The starting design was a 123-residue nanobody (VHH) modelled against an anti-sigma factor antagonist.

Target sequence: MNMNKNEKFTATTQVENGTCTVYLRGELDLSVAQDFRQVMEPLAVNEKQDLVMNLKDLKYIDSTGIGILLSILKTRHGMAAGFLVTEVPDQIQKLFDMTGIAKFFAAQENTQ

Starting binder sequence: EVQLVESGGGLVQAGGSLRLFCAASGFTSSTPPMSWLRQAPGKRREWVALIYGDGRTLYADSVKDRFTISRDNAKNTVSLQMNSLKPEDTAIYFCARSATSSNVALVNYFPYWGQGTQVTVSS

Predicted structure:
Amino acid sequence: MNMNKNEKFTATTQVENGTCTVYLRGELDLSVAQDFRQVMEPLAVNEKQDLVMNLKDLKYIDSTGIGILLSILKTRHGMAAGFLVTEVPDQIQKLFDMTGIAKFFAAQENTQ
Amino acid sequence: EVQLVESGGGLVQAGGSLRLFCAASGFTSSTPPMSWLRQAPGKRREWVALIYGDGRTLYADSVKDRFTISRDNAKNTVSLQMNSLKPEDTAIYFCARSATSSNVALVNYFPYWGQGTQVTVSS
């Protein structure tokens, strides 16, 4: 389930051993948001797989893209299904720090 | 009280190997995902590897095929075998743990961390 190669933004899926890894590349903003939501919708609701989103090659994300990540987080948490975000590049990590996205992930954790 | 304690760091020449250990205690959950991260001088923490409770593993591209994460759930330990070490692997290595076995997380923001162990790779 892959978006077109050579575009501004791609999301490439690999499934192995009960884990679905989605590799994001390029710029995730409003202009690609509808396409990205369509790709992610069936993956987000799949209870039979852990979902991993790998951001190594992501160059940019705006508030629309962050909103999509939070929507996926809410869906996966409500299903008690796994969702991990990995390999966050330095510039994207700085944006995540500034926007407070980590607080939403932390608020979904069940701490003792 | 919950605690993560790393060990096994040291000084090694490029091309060499080290094995890091992380001992977890005080947690009531049986098999949470656990991760290694590292922080080089002047840089932000960087995710290295993660292991699920069932043994499935994930690796950062920079360490794939050189590092191996493994766990012993009976001893509540995780290890990181580091082979073919490079000077750019020099960092403080941290063990981190999720609060739950079901995992919605940014791996760089796990709530439990050890104090870190220094790995220095000389050229």

All structures and binding changes were computational predictions, unconfirmed by measurement. Residues were numbered sequentially along each chain, not by an antibody scheme.

The binder's CDR3 lay along a target strand, with N103, A105 and V107 making backbone hydrogen bonds to target F83 and V85. Between them, binder V104 and L106 reached toward hydrophobic residues on that strand and the neighbouring helices. CDR2 covered the target's sheet around D50, V52 and L84, while binder framework residues R44 and D61 formed salt bridges with target D97 and K56, respectively. A script made each mutant from the best design so far, called the incumbent.

## Mutant 1

Y52L and R56G in CDR2 were combined with V107L in CDR3. Binder Y52 had touched target D50 and L84, the arginine had engaged target N17, T19 and D50, and the valine side chain had rested on target T86. The predicted effect on binding was strongly unfavorable, and the incumbent stayed. No reliable complex emerged. Losing the arginine's salt bridge was one plausible cause, although the edits were not separated.

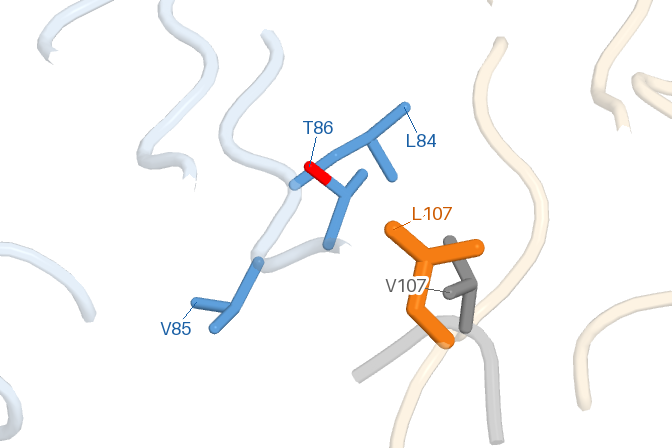
V107L overlaid on the earlier pose near target L84, V85 and T86, with the old side chain gray, the new one orange and target residues blue. These views use one predicted model apiece and draw its polar contacts as dashes; a bond that most other predictions lack is treated as absent in the text.

## Mutant 2

A105V and P111D both fell in CDR3, where the alanine had paired with the target strand and the proline had grazed target E109. Predicted affinity turned out lower, so neither edit was kept. Binder V105 preserved the pairing and added contact with target L84, but binder D111 found no steady partner. The pose shifted, and binder Y52 left target D50 and L84. Placing an acid near target E109 may have contributed.

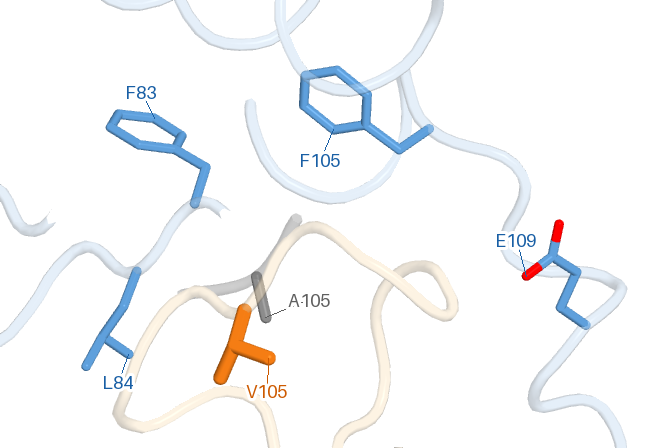
A105V with target F83, L84, F105 and E109.

## Mutant 3

S29F changed a CDR1 serine with no lasting target contact, and L106W enlarged the CDR3 leucine seated against target V85, F96, A102 and F105. For this mutant, computed affinity declined sharply, and the incumbent stood. The binder could not be placed with confidence, so contacts did not reveal which edit was responsible.

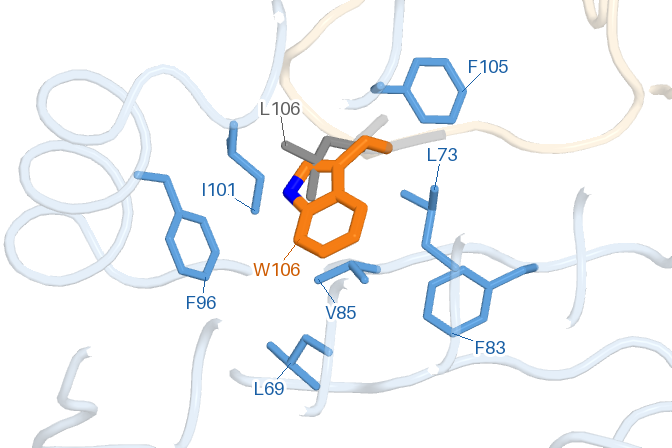
L106W among target L69, L73, F83, V85, F96, I101 and F105.

## Mutant 4

A99P replaced a CDR3 alanine that had brushed target E109, while L106Q replaced the leucine facing target V85, F96, A102 and F105. When both were put into the binder, modelled affinity fell steeply, and they were dropped. No dependable pose resulted. A polar amide probably suited the hydrophobic pocket poorly, though proline could also have distorted the loop.

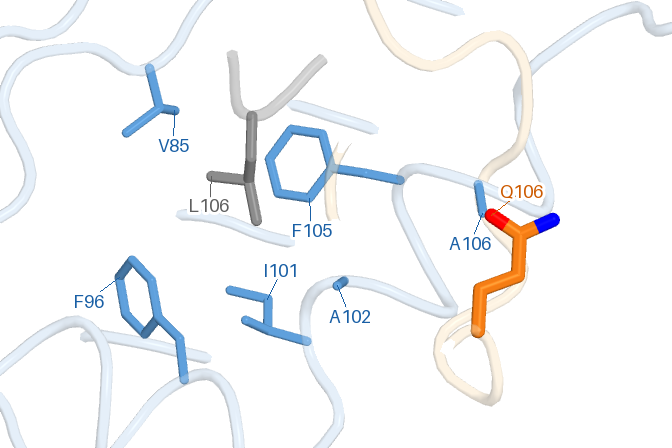
L106Q overlaid on the earlier pose, with target V85, F96, I101, A102 and F105.

## Mutant 5

L106F put an aromatic ring at the same pocket position, and Y109A shortened a CDR3 tyrosine that had hydrogen-bonded to target Q93 and D97 and touched target A102. With this pair, the binder was expected to bind far less avidly, and the incumbent remained. The binding geometry was unresolved. Loss of the tyrosine's bonds may have mattered, but phenylalanine was not assessed alone.

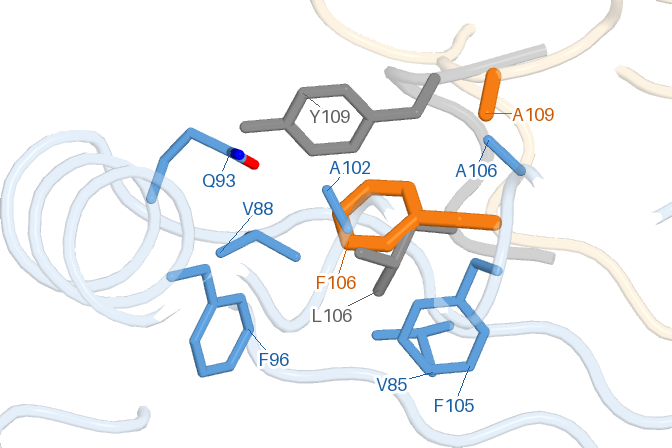
L106F and Y109A with target V85, Q93, F96, A102 and F105.

## Mutant 6

R56F, L106G and P111N replaced the arginine paired with target D50, the pocket leucine and the proline beside target E109. Their computed effect on binding was heavily unfavorable, and none was carried forward. No credible pose was obtained, possibly because a salt bridge and a hydrophobic anchor had been removed together.

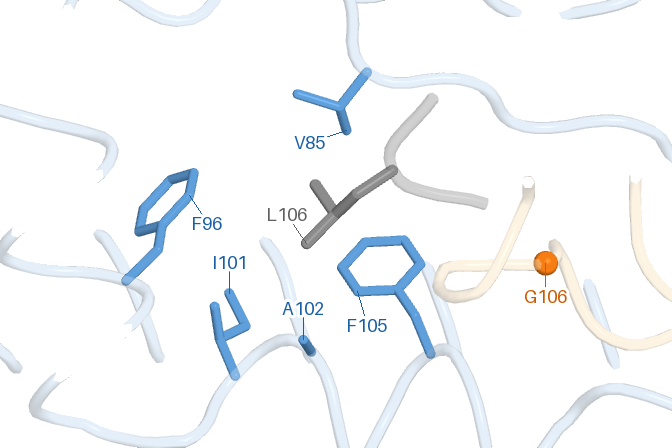
L106G overlaid on the earlier pose, with target V85, F96, I101, A102 and F105.

## Mutant 7

L50G removed a CDR2 side chain lying on target L84. V104I extended a CDR3 valine surrounded by target L73, R76, H77, F83 and F105. Affinity following these edits was predicted to be much lower, leaving the incumbent in place. The binder's placement was uncertain. Either lost support beneath CDR2 or crowding around the isoleucine could have been responsible.

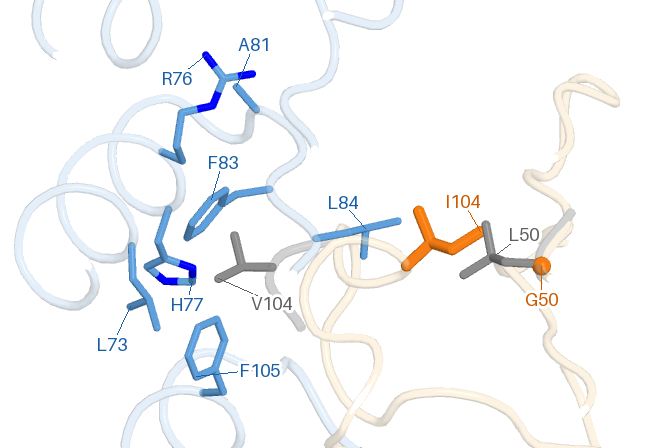
V104I and L50G overlaid on the earlier pose, with target L73, R76, H77, F83, L84 and F105.

## Mutant 8

R56T was made alone. The CDR2 arginine had contacted target N17, hydrogen-bonded to target T19 and formed a salt bridge with target D50. For this mutant, predicted affinity declined greatly, and the arginine was retained. No trustworthy complex was modelled. The single edit suggested that the interface depended on arginine's reach and positive charge, both of which threonine lacks.

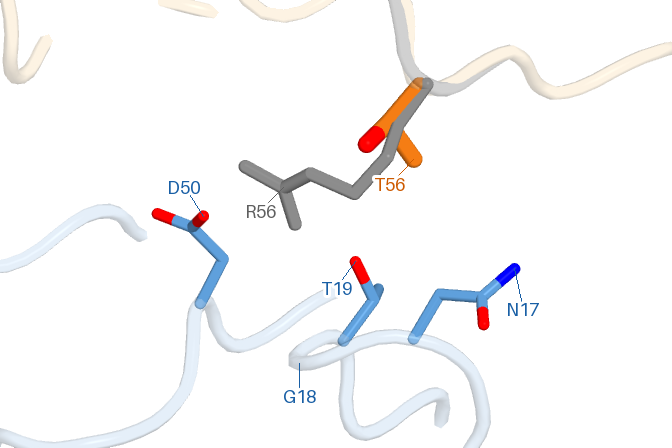
R56T overlaid on the earlier pose, with target N17, G18, T19 and D50.

## Mutant 9

N103P, A105V and V107A changed the CDR3 residues whose backbones had paired with target F83 and V85. When they were introduced, predicted affinity rose, and this mutant became the incumbent.

The pairing survived. Binder P103 added contacts with target A80, A81 and G82, binder V105 met target L84, and binder A107 still touched target T86. As the pose shifted, binder W47 and L58 moved onto target L84, while binder L50 and Y52 loosened their hold. Proline may have stiffened the loop while valine favored an extended strand, but no edit could be credited individually.

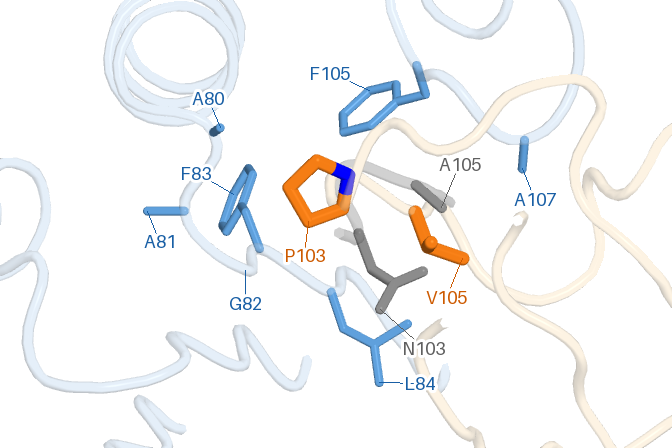
A105V and N103P with target A80, A81, G82, F83 and L84.

## Mutant 10

L58F replaced a CDR2 leucine lying across target T19, V52 and L84. With this edit, the binder was expected to bind more avidly, and the mutant took over as incumbent. The phenylalanine kept those contacts and also reached target D50, while binder D61 gained a salt bridge to target K56 relative to the previous incumbent. The broad ring probably covered the sheet more fully.

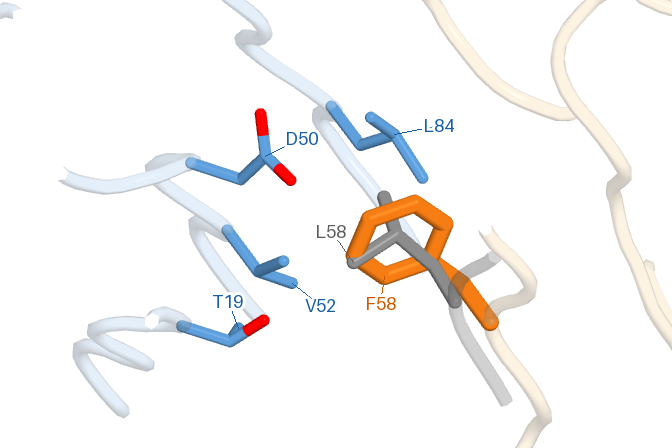
L58F with target T19, D50, V52 and L84.

## Mutant 11

R56F, A99R and P103I replaced the arginine bridging to target D50, an alanine now resting on target E109, and the proline against target A80 to G82. The modelled effect on binding was strongly unfavorable, and mutant 10 remained the incumbent. No reliable pose was found. The result matched earlier losses of binder R56, although the CDR3 edits may have added to it.

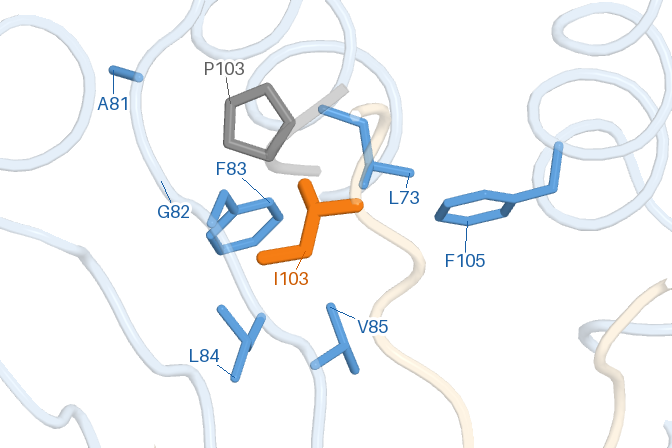
P103I overlaid on the earlier pose, with target A81, G82, F83 and L84.

## Mutant 12

R56L removed the same arginine, F58L restored leucine over target V52 and L84, and S102I changed a CDR3 serine that had skimmed target H77 and Q108. Computed affinity turned out far lower, and all three were discarded. The complex was poorly defined, plausibly because two CDR2 side chains favored in single-edit comparisons were lost at once.

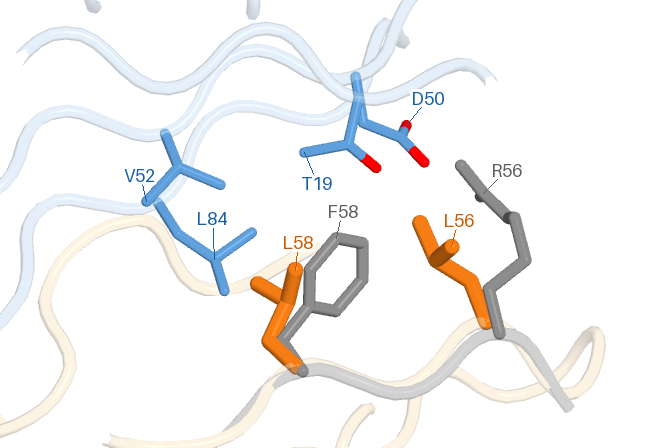
F58L and R56L overlaid on the earlier pose, with target T19, D50, V52 and L84.

## Mutant 13

F58M exchanged the ring covering target T19, D50, V52 and L84 for a flexible chain. For this mutant, modelled affinity declined, so phenylalanine stayed. Methionine reached only target D50 and L84, and binder D61 lost its salt bridge to target K56. A flat, rigid surface apparently served this position better than hydrophobicity alone.

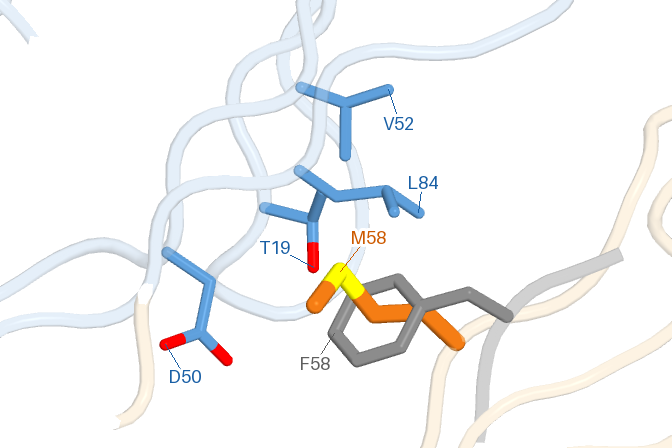
F58M with target T19, D50, V52 and L84.

## Mutant 14

S102K lengthened the CDR3 serine that had lightly touched target H77 and Q108. When lysine was put in, predicted affinity fell, and the incumbent was unchanged. The lysine lay against target H77, while binder D61 lost a hydrogen bond to target Y23. The added contact may not have repaid the cost of confining a long, charged side chain.

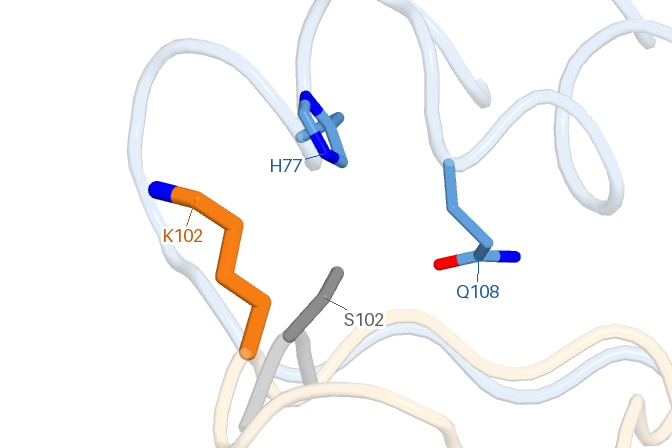
S102K with target H77 and Q108.

## Mutant 15

L50V, S102K and P111Y altered residues with only glancing contacts: the leucine with target L84, the serine with target H77 and Q108, and the proline with target E109. With these edits, the binder was predicted to bind far less avidly, and none was kept.

The new side chains also made only marginal contact. The pose shifted, breaking the salt bridge from binder R44 to target D90, the hydrogen bond from binder D61 to target Y23, and the contact between binder A99 and target E109. These indirect losses may have accounted for the decline.

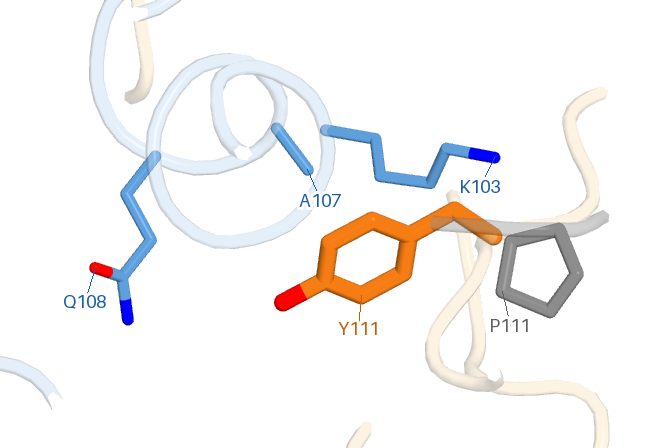
P111Y with target K103, A107 and Q108, the old binder overlaid on the new pose.

## Mutant 16

V104E placed an acid where valine had contacted target R76, H77, F83 and F105. V105I enlarged the next binder residue, whose backbone had paired with the target strand. The predicted effect on binding was markedly unfavorable, and the incumbent held. No convincing pose emerged. Burying a charge beside aromatic rings was a likely penalty, though the isoleucine's share was unknown.

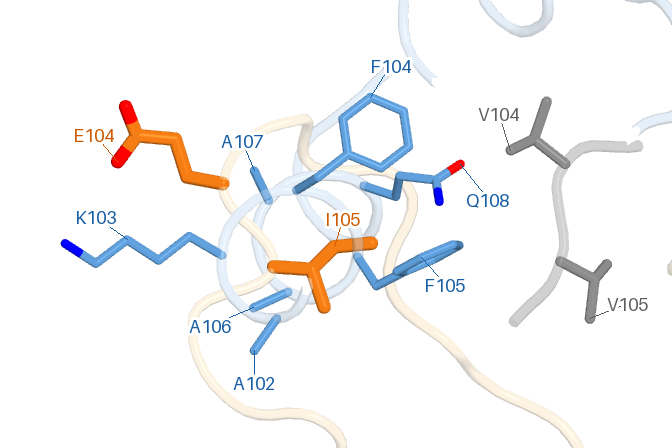
V104E and V105I overlaid on the earlier pose, with target A102 through Q108.

## Mutant 17

Y52R replaced a CDR2 tyrosine that by now only grazed target G82, F83 and L84. L106W replaced the leucine against target V85, F96 and F105. Predicted affinity turned out higher, and both edits entered the incumbent.

Binder R52 formed a salt bridge with target D50. The tryptophan kept the leucine's contacts and extended to target L69, L70, L73 and I101. Hydrogen bonds were gained from binder R56 to target N17 and T19 and from binder Y109 to target Q93, while contacts with target R76 and E109 were lost. Fuller pocket filling and added charge pairing may both have helped. Because L106W also appeared in mutant 3, its value could not be separated from the accompanying sequence.

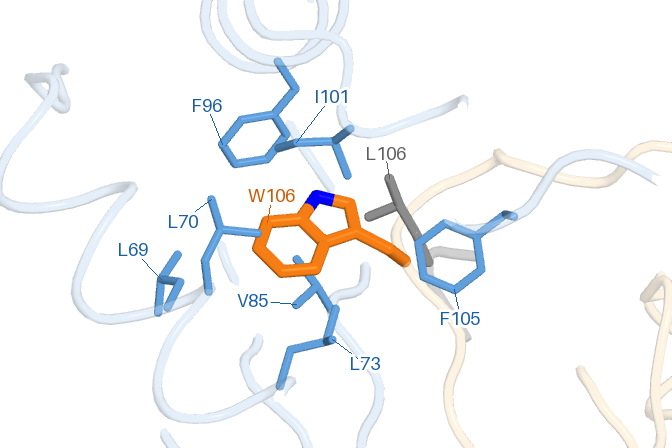
L106W with target L69, L70, L73, V85, F96, I101 and F105.

## Overall ranking and target preferences

Mutant 17 ranked best, with predicted binding far better than that of the starting design. It carried Y52R, L58F, N103P, A105V, L106W and V107A.

Final binder sequence: EVQLVESGGGLVQAGGSLRLFCAASGFTSSTPPMSWLRQAPGKRREWVALIRGDGRTFYADSVKDRFTISRDNAKNTVSLQMNSLKPEDTAIYFCARSATSSPVVWANYFPYWGQGTQVTVSS

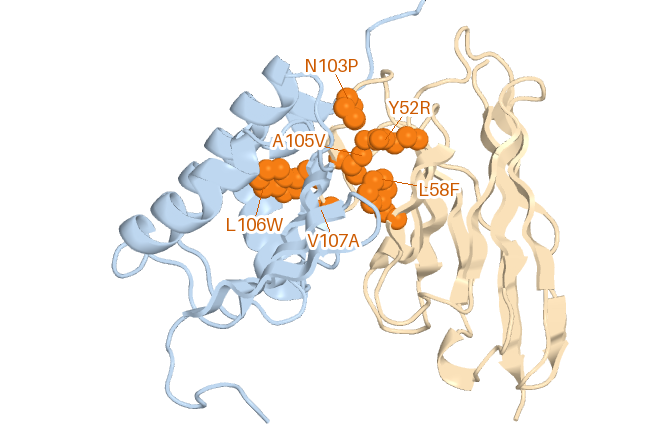
The whole final complex, with the target pale blue, the binder pale orange and side chains that differ from the start as orange spheres.

The predictions favored a CDR3 that paired its backbone with target F83 and V85 through binder positions 103, 105 and 107, where proline, valine and alanine did well as a set. Between these, they favored hydrophobic side chains: a compact valine at 104 and, in the final context, tryptophan at 106. Binder Y109 supplied hydrogen bonds to the target helix bearing Q93 and D97.

Over the target's sheet, the predictions favored positive charge near target D50, from binder R56 and possibly R52, and an aromatic ring at binder position 58. Single edits supported R56 and F58 most directly. The predictions argued against replacing binder R56, or placing methionine at 58 or lysine at 102. Less certainly, because the edits came in combination, they also disfavored an acid at binder position 104, glutamine or glycine at 106, and removal of the side chain at 50 or the ring at 109.